Q: The target is a GCN5 family N-acetyltransferase from Fusobacteriaceae.

Target sequence: MKIRQIEAGDAEKFLRMLKKLDSETEFMMYEPGERRTTLEEQREIIERVQKNGDPVFLVENEEEIVGFLGGRRGTFNRVKHTVYIAMGIVEGYRGQGIGRKLMEQLDRWNVENDISRSELTVMCHNERAVSLYEGMGYQIEGRRKKSLLVDGRFVDEYYMGKTY

Starting minibinder sequence: GDDDDDDDDPVIRELRAMLAEGELQARRIERLRRDGDASEEEIEEALDDFRQDFLVTKDFAGIFGHASPRQARRLLREYERILDRVR

Computed backbone of the complex, before any changes:
């Protein structure tokens, strides 16, 4: 299993993985079948994201993409030291230390790119993810009540941050 | 800040910033067409840049917008309307 930065040539496999995550998890915005991005659009997105300098790390297993960590760097001078992140791992690959390895790759990237603050939100009941982030040095900085409506139920999120 | 009508979601704040930049891009394209100083190639390049920024904005919302999906969808529709104005 290999972790590497995304390239434009990954567009088809990455899009396939994103659509799979849309169907598997409540943590993606799109419902199953709602993501209509074409292959060419996905390639253009990756090229633009790379030009902007945002990090996207992939988990590759036997020529398939099975997970990712994506980040969005702050665009203004006052927040250029920050990155906001999200992570998704395909069912069947969770609980194998992959999330930790992605977070370690992000930590290296953050140091190399002068990031002083990494931040995320996570559903409070996602205890595995919360434990992972705490183990990586993230701290809960707030609880966002009823920030999501999932399957007709309101869900709280933690706002978490790590400083370097 | 404290009094804006945004919630505290950093993703929604970023989407609003991307939308505001899109409006500036649209106004730049309208000016280029109206003034006649720009070549057709310059206008087409500006349109392509704007379209690519919309694609990135849509992808950003699809990955990060889960916390406020109704607001994210509303902002994406507004962004697309701005792009359609100059497309």

All structures and binding outcomes discussed here are computed predictions, not measurements.

Following I63Y+G65S, how does the binder compare with the starting sequence?

A: It is predicted to bind comparably, so the start remains the parent sequence, the one that further changes build on. In binder helix 2, Y63 keeps isoleucine's contact with target F68 and also reaches target L18, while loop residue S65 settles against target M28 and M29. Losses elsewhere, including binder K58's backbone hydrogen bond to target Y30, may offset these gains.

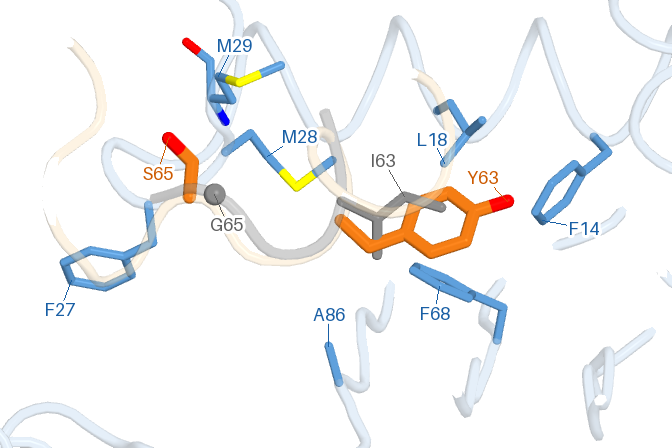
I63Y+G65S near target L18, M28, M29 and F68, with old side chains gray, new ones orange and target residues blue. Each close-up shows one of several predicted models, with close polar atoms joined by dashes; the description keeps to bonds found in a majority of the models.

Q: True or false: the A67R+S68F mutant would outperform the parent sequence.

A: True, it is predicted to bind better, and it becomes the parent sequence. Both small loop residues only graze the target. Now R67 hydrogen-bonds to target Y84 and T121 and lies against target E157, while F68 rests on target R144. The longer side chains seem to bridge a gap, though neither can take the credit alone.

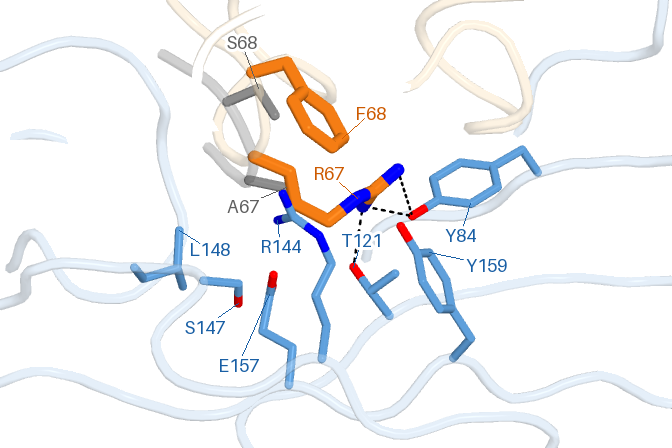
A67R+S68F with target Y84, T121, R144 and E157.

Q: Does R51H+V56Q+F68Y weaken the interaction?

A: Yes, the predicted interaction is far weaker. In the parent sequence, helix 2 residue R51 forms a salt bridge with target E44, V56 sits against target R48 and V49, and loop residue F68 meets target R144. The mutant has no reliable bound structure, so the lost charge and added polarity are only possible causes.

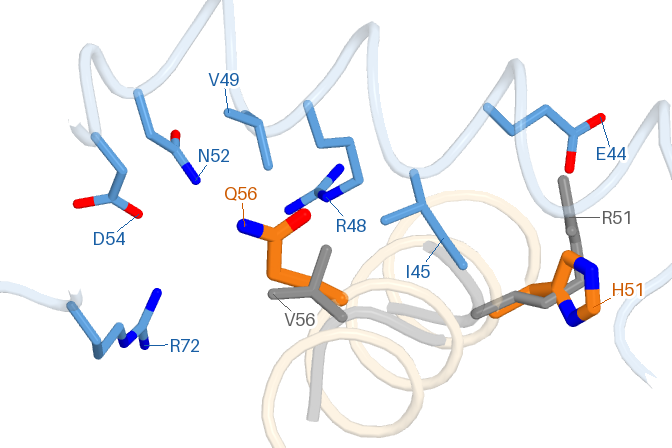
R51H and V56Q near target E44, R48 and V49.

Q: I would like to know how H66Y compares with the parent sequence in affinity.

A: It is expected to fall far short. The binder's loop residue H66 touches target M29 and L148 and hydrogen-bonds to target E157. Tyrosine may be hard to accommodate in this particular parent sequence, but no dependable placement emerges to show why.

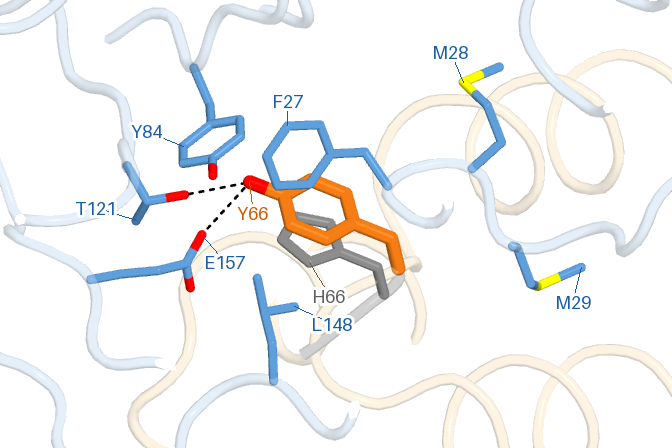
H66Y among target M29, L148 and E157.

Q: How does the binder fare after L55R?

A: Predicted binding is much worse, with no convincing bound arrangement. From helix 2, L55 lies against target E41, E44 and I45. Arginine might seem suited to the glutamates, but this spot probably favors nonpolar contact with their carbon stems and the isoleucine.

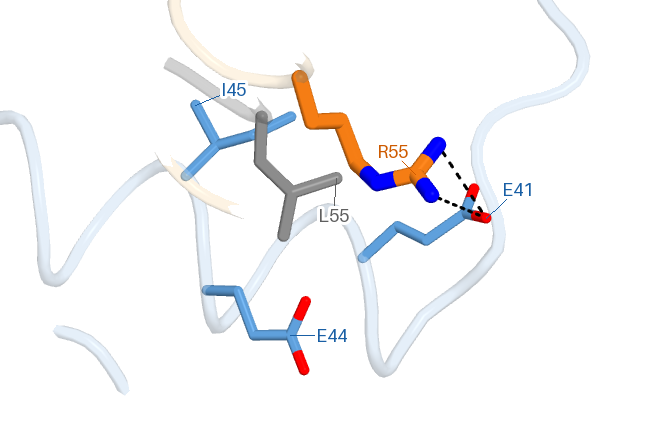
L55R facing target E41, E44 and I45.

Q: True or false: F64L+F68K would bind better than the parent sequence.

A: False, it is predicted to underperform badly. In helix 2, F64 spans target Y84, I85 and A86, whereas leucine reaches only Y84. In the loop, K68 gives up phenylalanine's contact with target R144, whose positive charge could repel it. Binder D9 also loses its hydrogen bond to target Y159. The effects of the two changes cannot be separated here.

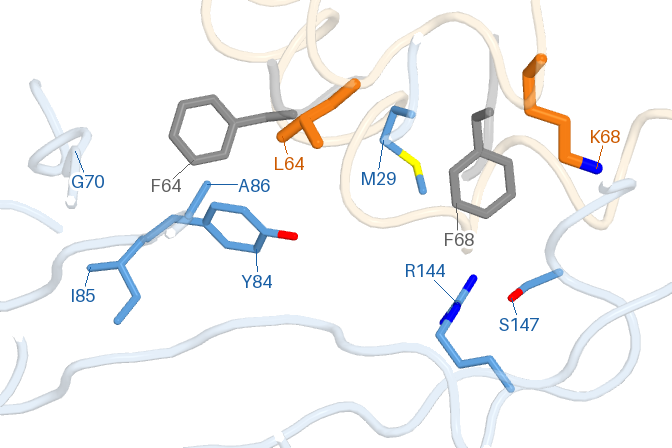
F64L+F68K with target Y84, I85, A86 and R144.

Q: Does D59Q weaken the interaction?

A: No, the modelled interaction tightens, and this mutant becomes the parent sequence. In helix 2, Q59 keeps aspartate's contact with target I45 and adds a hydrogen bond to target Q42, while binder I63 gains target L18. A longer, neutral side chain plausibly suits this partly nonpolar patch.

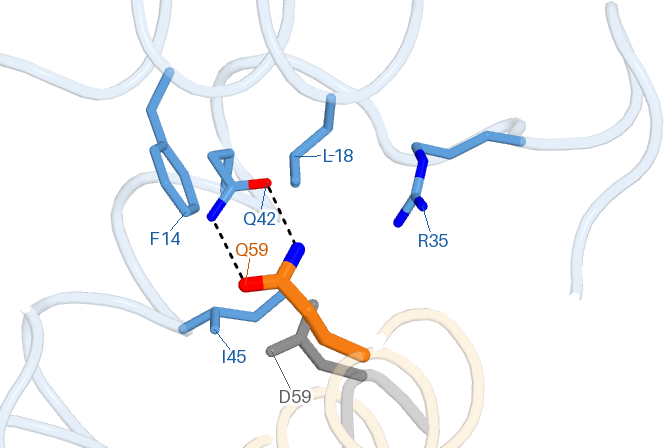
D59Q beside target L18, Q42 and I45.

Q: How does the affinity of Q52G compare?

A: It is predicted to fall short of the parent sequence. Q52, in helix 2, leans on target R48, which glycine hardly reaches, and binder helix 1 loses contacts with target R72 and T75. Glycine may also make helix 2 less stable.

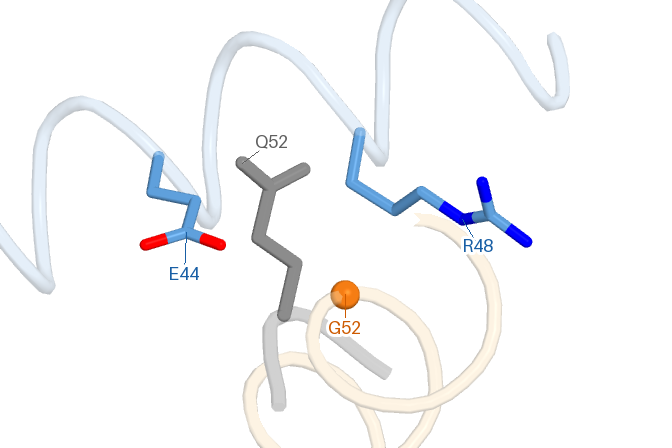
Q52G opposite target E44 and R48.

Q: Following F64H, how does the binder compare?

A: Its computed binding is about the same, and the parent sequence stays. Histidine keeps contact with target Y84 and A86 but not I85, while binder R67 gains a salt bridge with target E157. This helix 2 position apparently tolerates a more polar ring.

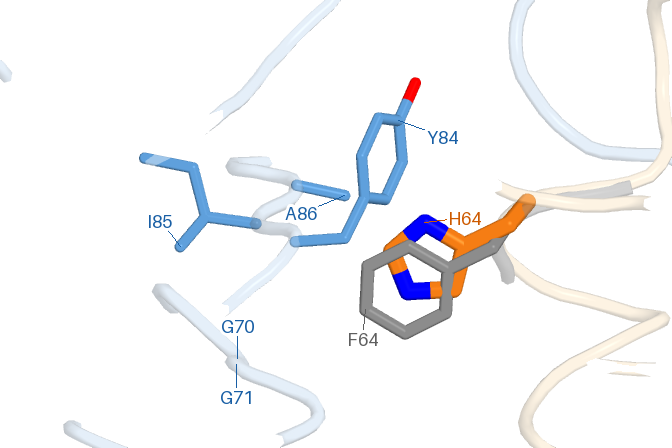
F64H next to target Y84, I85 and A86.

Q: True or false: Q52Y would outperform the parent sequence.

A: False, it is expected to bind far worse. A bulky ring may not fit where glutamine meets target R48, although there is no trustworthy bound structure to confirm that.

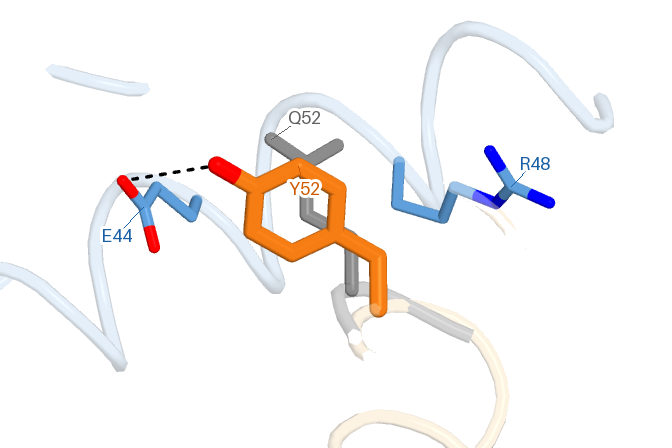
Q52Y with target E44 and R48.

Q: Does D6Y+M18Y+G62A weaken binding?

A: Yes, in the prediction it does. Binder loop position 6 goes from brushing the target to having no lasting contact. In helix 2, A62 keeps glycine's backbone hydrogen bond with target M29 and adds contact with target Y30. In helix 1, Y18 touches target R72 as methionine does and also hydrogen-bonds to it, but binder E14 loses its salt bridge there. Competition for that arginine is one possible cause, though no change is isolated.

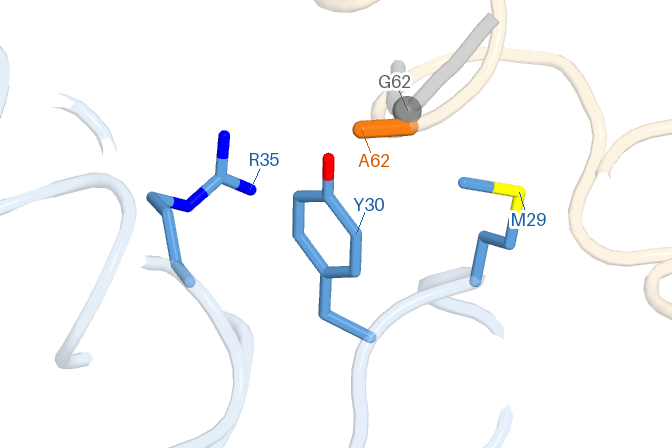
G62A near target M29, Y30 and R35.

Q: I would like to know where A72G stands in affinity.

A: Its predicted affinity is below that of the parent sequence. A72, in helix 3, only skims target M29, and glycine makes no consistent contact. Binder A61 also loses target M29, and helix 1 loses contacts with target T75, suggesting an indirect cost of a more flexible helix.

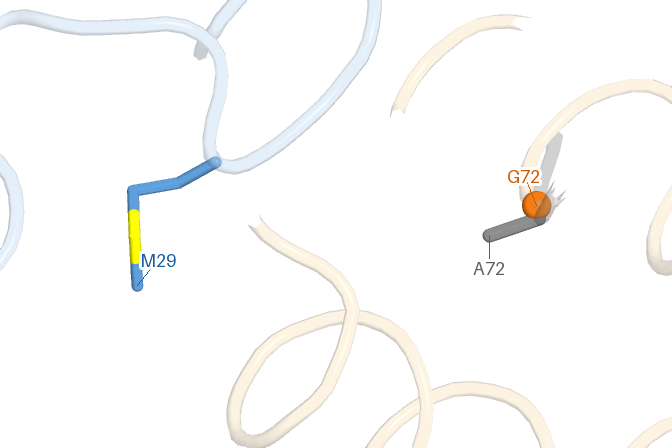
A72G beside target M29.

Q: How does binding compare after Q52G+H66Y?

A: It is modelled as worse. Loop residue Y66 keeps contact with target F27 and L148, adds target M28, and trades histidine's hydrogen bond to the F27 backbone for bonds to target T121 and E157. G52 largely lets go of target R48. Since Q52G also does worse alone, the tyrosine need not be responsible.

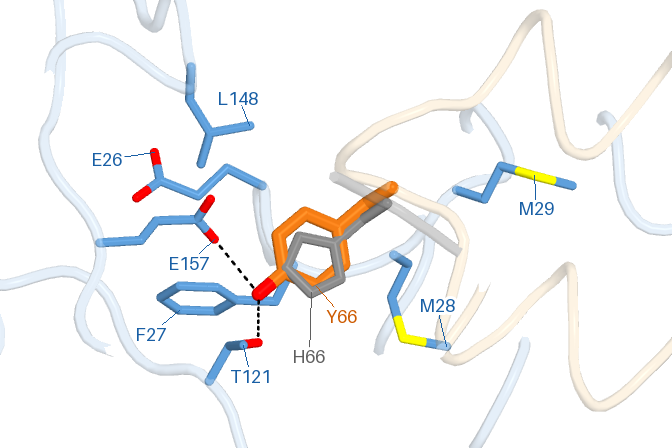
H66Y among target F27, M28, T121, L148 and E157.

Q: True or false: F60M+A61R would improve on the parent sequence.

A: False, it is predicted to underperform by a wide margin. In helix 2, F60 rests against target R72 and A61 against target M29. Removing the ring or crowding in an arginine could disrupt that fit, but the mutant's placement is too uncertain to tell.

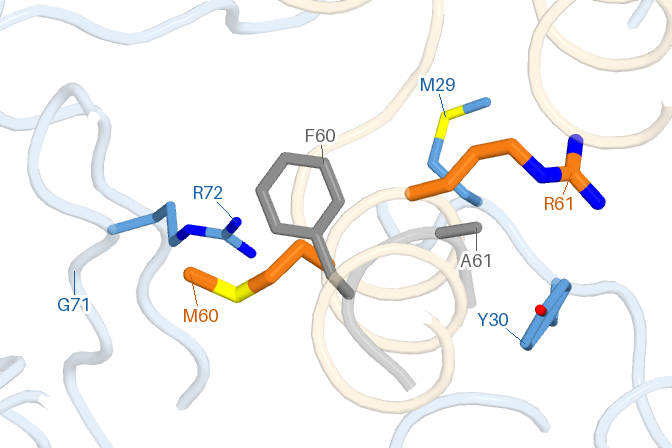
F60M+A61R near target M29, Y30 and R72.

Q: Does F64A weaken the interaction?

A: No, it is predicted to tighten, and the mutant becomes the parent sequence. Alanine gives up the ring's contacts with target I85 and A86 and scarcely meets target Y84. However, binder F60 now reaches that tyrosine, and binder E14 regains target G74. Less bulk may let neighboring residues seat better.

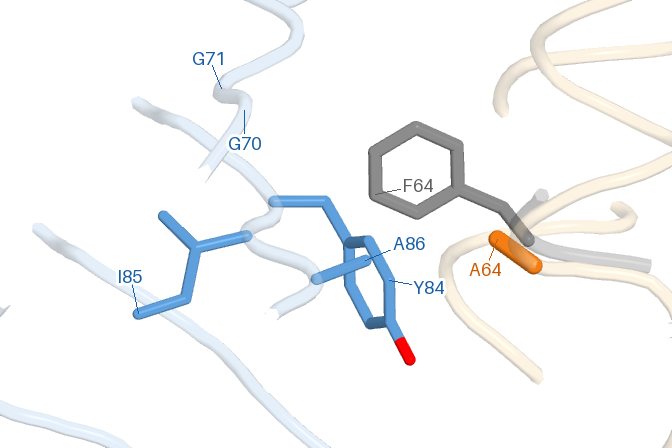
F64A facing target Y84, I85 and A86.

Q: How does M18F compare in affinity?

A: It is expected to fall short. Flexible M18, in helix 1, lies along target R72, whereas phenylalanine only brushes target R72 and T75. The rigid ring seems to fit less well, despite a new hydrogen bond from binder T57 to target R72.

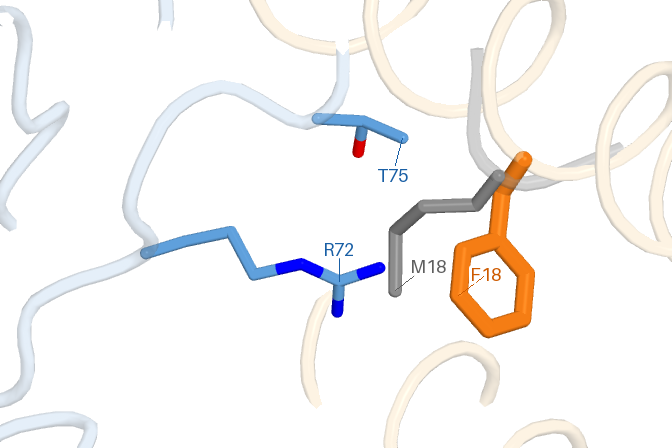
M18F beside target R72 and T75.

Q: Following D2E+E14L+H66Y, how does the binder compare?

A: It is predicted to bind better and becomes the parent sequence. Binder loop position 2 has no stable contact either way. In helix 1, L14 abandons glutamate's salt bridge with target R72 and hydrogen bonds to target T75, and nestles against target R72 and Y84. Y66 stays against target F27 and L148 without histidine's hydrogen bonds. Nonpolar packing may repay those losses, but no single change can be credited. Given its poor showing alone in an earlier parent sequence, H66Y appears to depend on its surroundings.

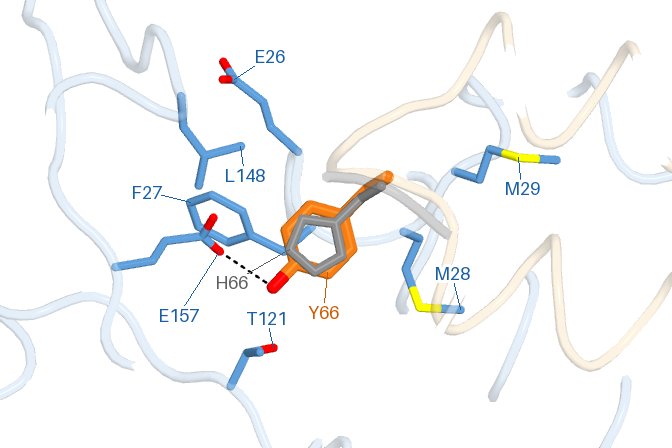
H66Y with target F27, L148 and E157.

Q: True or false: R67E would outperform the parent sequence.

A: False, its computed binding is worse. The binder loop loses arginine's hydrogen bonds to target Y84 and T121. Glutamate gains a salt bridge with target R144 but sits close to target E157, where like charges probably repel.

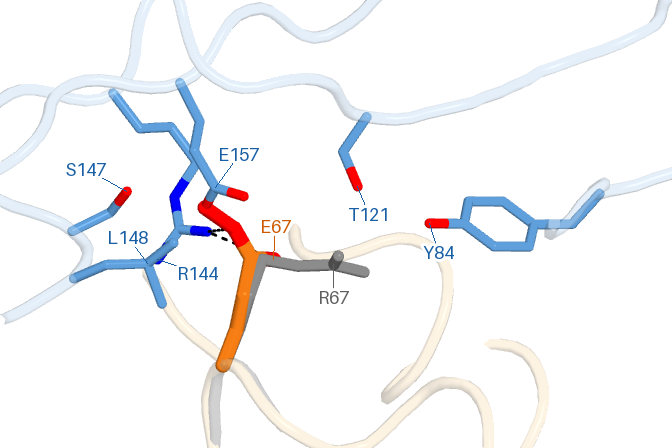
R67E among target Y84, T121, R144 and E157.

Q: Which design is best overall?

A: The one carrying D2E+E14L+D59Q+F64A+H66Y+A67R+S68F. It is predicted to bind far better than the start, with a confidently modelled interface.

Final sequence: GEDDDDDDDPVIRLLRAMLAEGELQARRIERLRRDGDASEEEIEEALDDFRQDFLVTKQFAGIAGYRFPRQARRLLREYERILDRVR

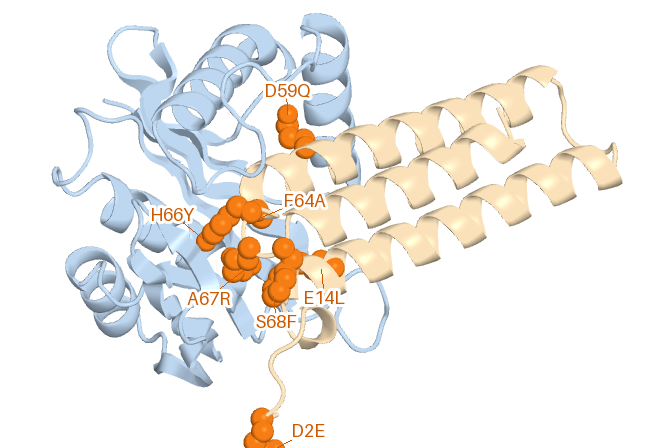
The final complex, with the target pale blue, the binder pale orange and side chains that differ from the start as orange spheres.

Q: What does this target want from a binder?

A: The predictions favor a helix 2 with nonpolar L55 and V56 against target I45, and neutral Q59 reaching target Q42. Around them, binder R51 pairs with target E44, while binder D49, Q52 and D53 meet target R48. Binder F60 covers target R72 and Y84, small A61 and G62 sit by target M29, and alanine beats phenylalanine at binder position 64.

In the following loop, they favor R67 hydrogen-bonding to target Y84 and T121, together with F68 on target R144. In helix 1, they favor flexible M18 against target R72. Binder L14 and Y66 are supported only as part of a combined change.

They disfavor glycine at binder positions 52 and 72, aromatic rings at 18 and 52, arginine at 55 and glutamate at 67. Added contacts alone do not ensure better predicted binding, and a smaller side chain can be the better fit.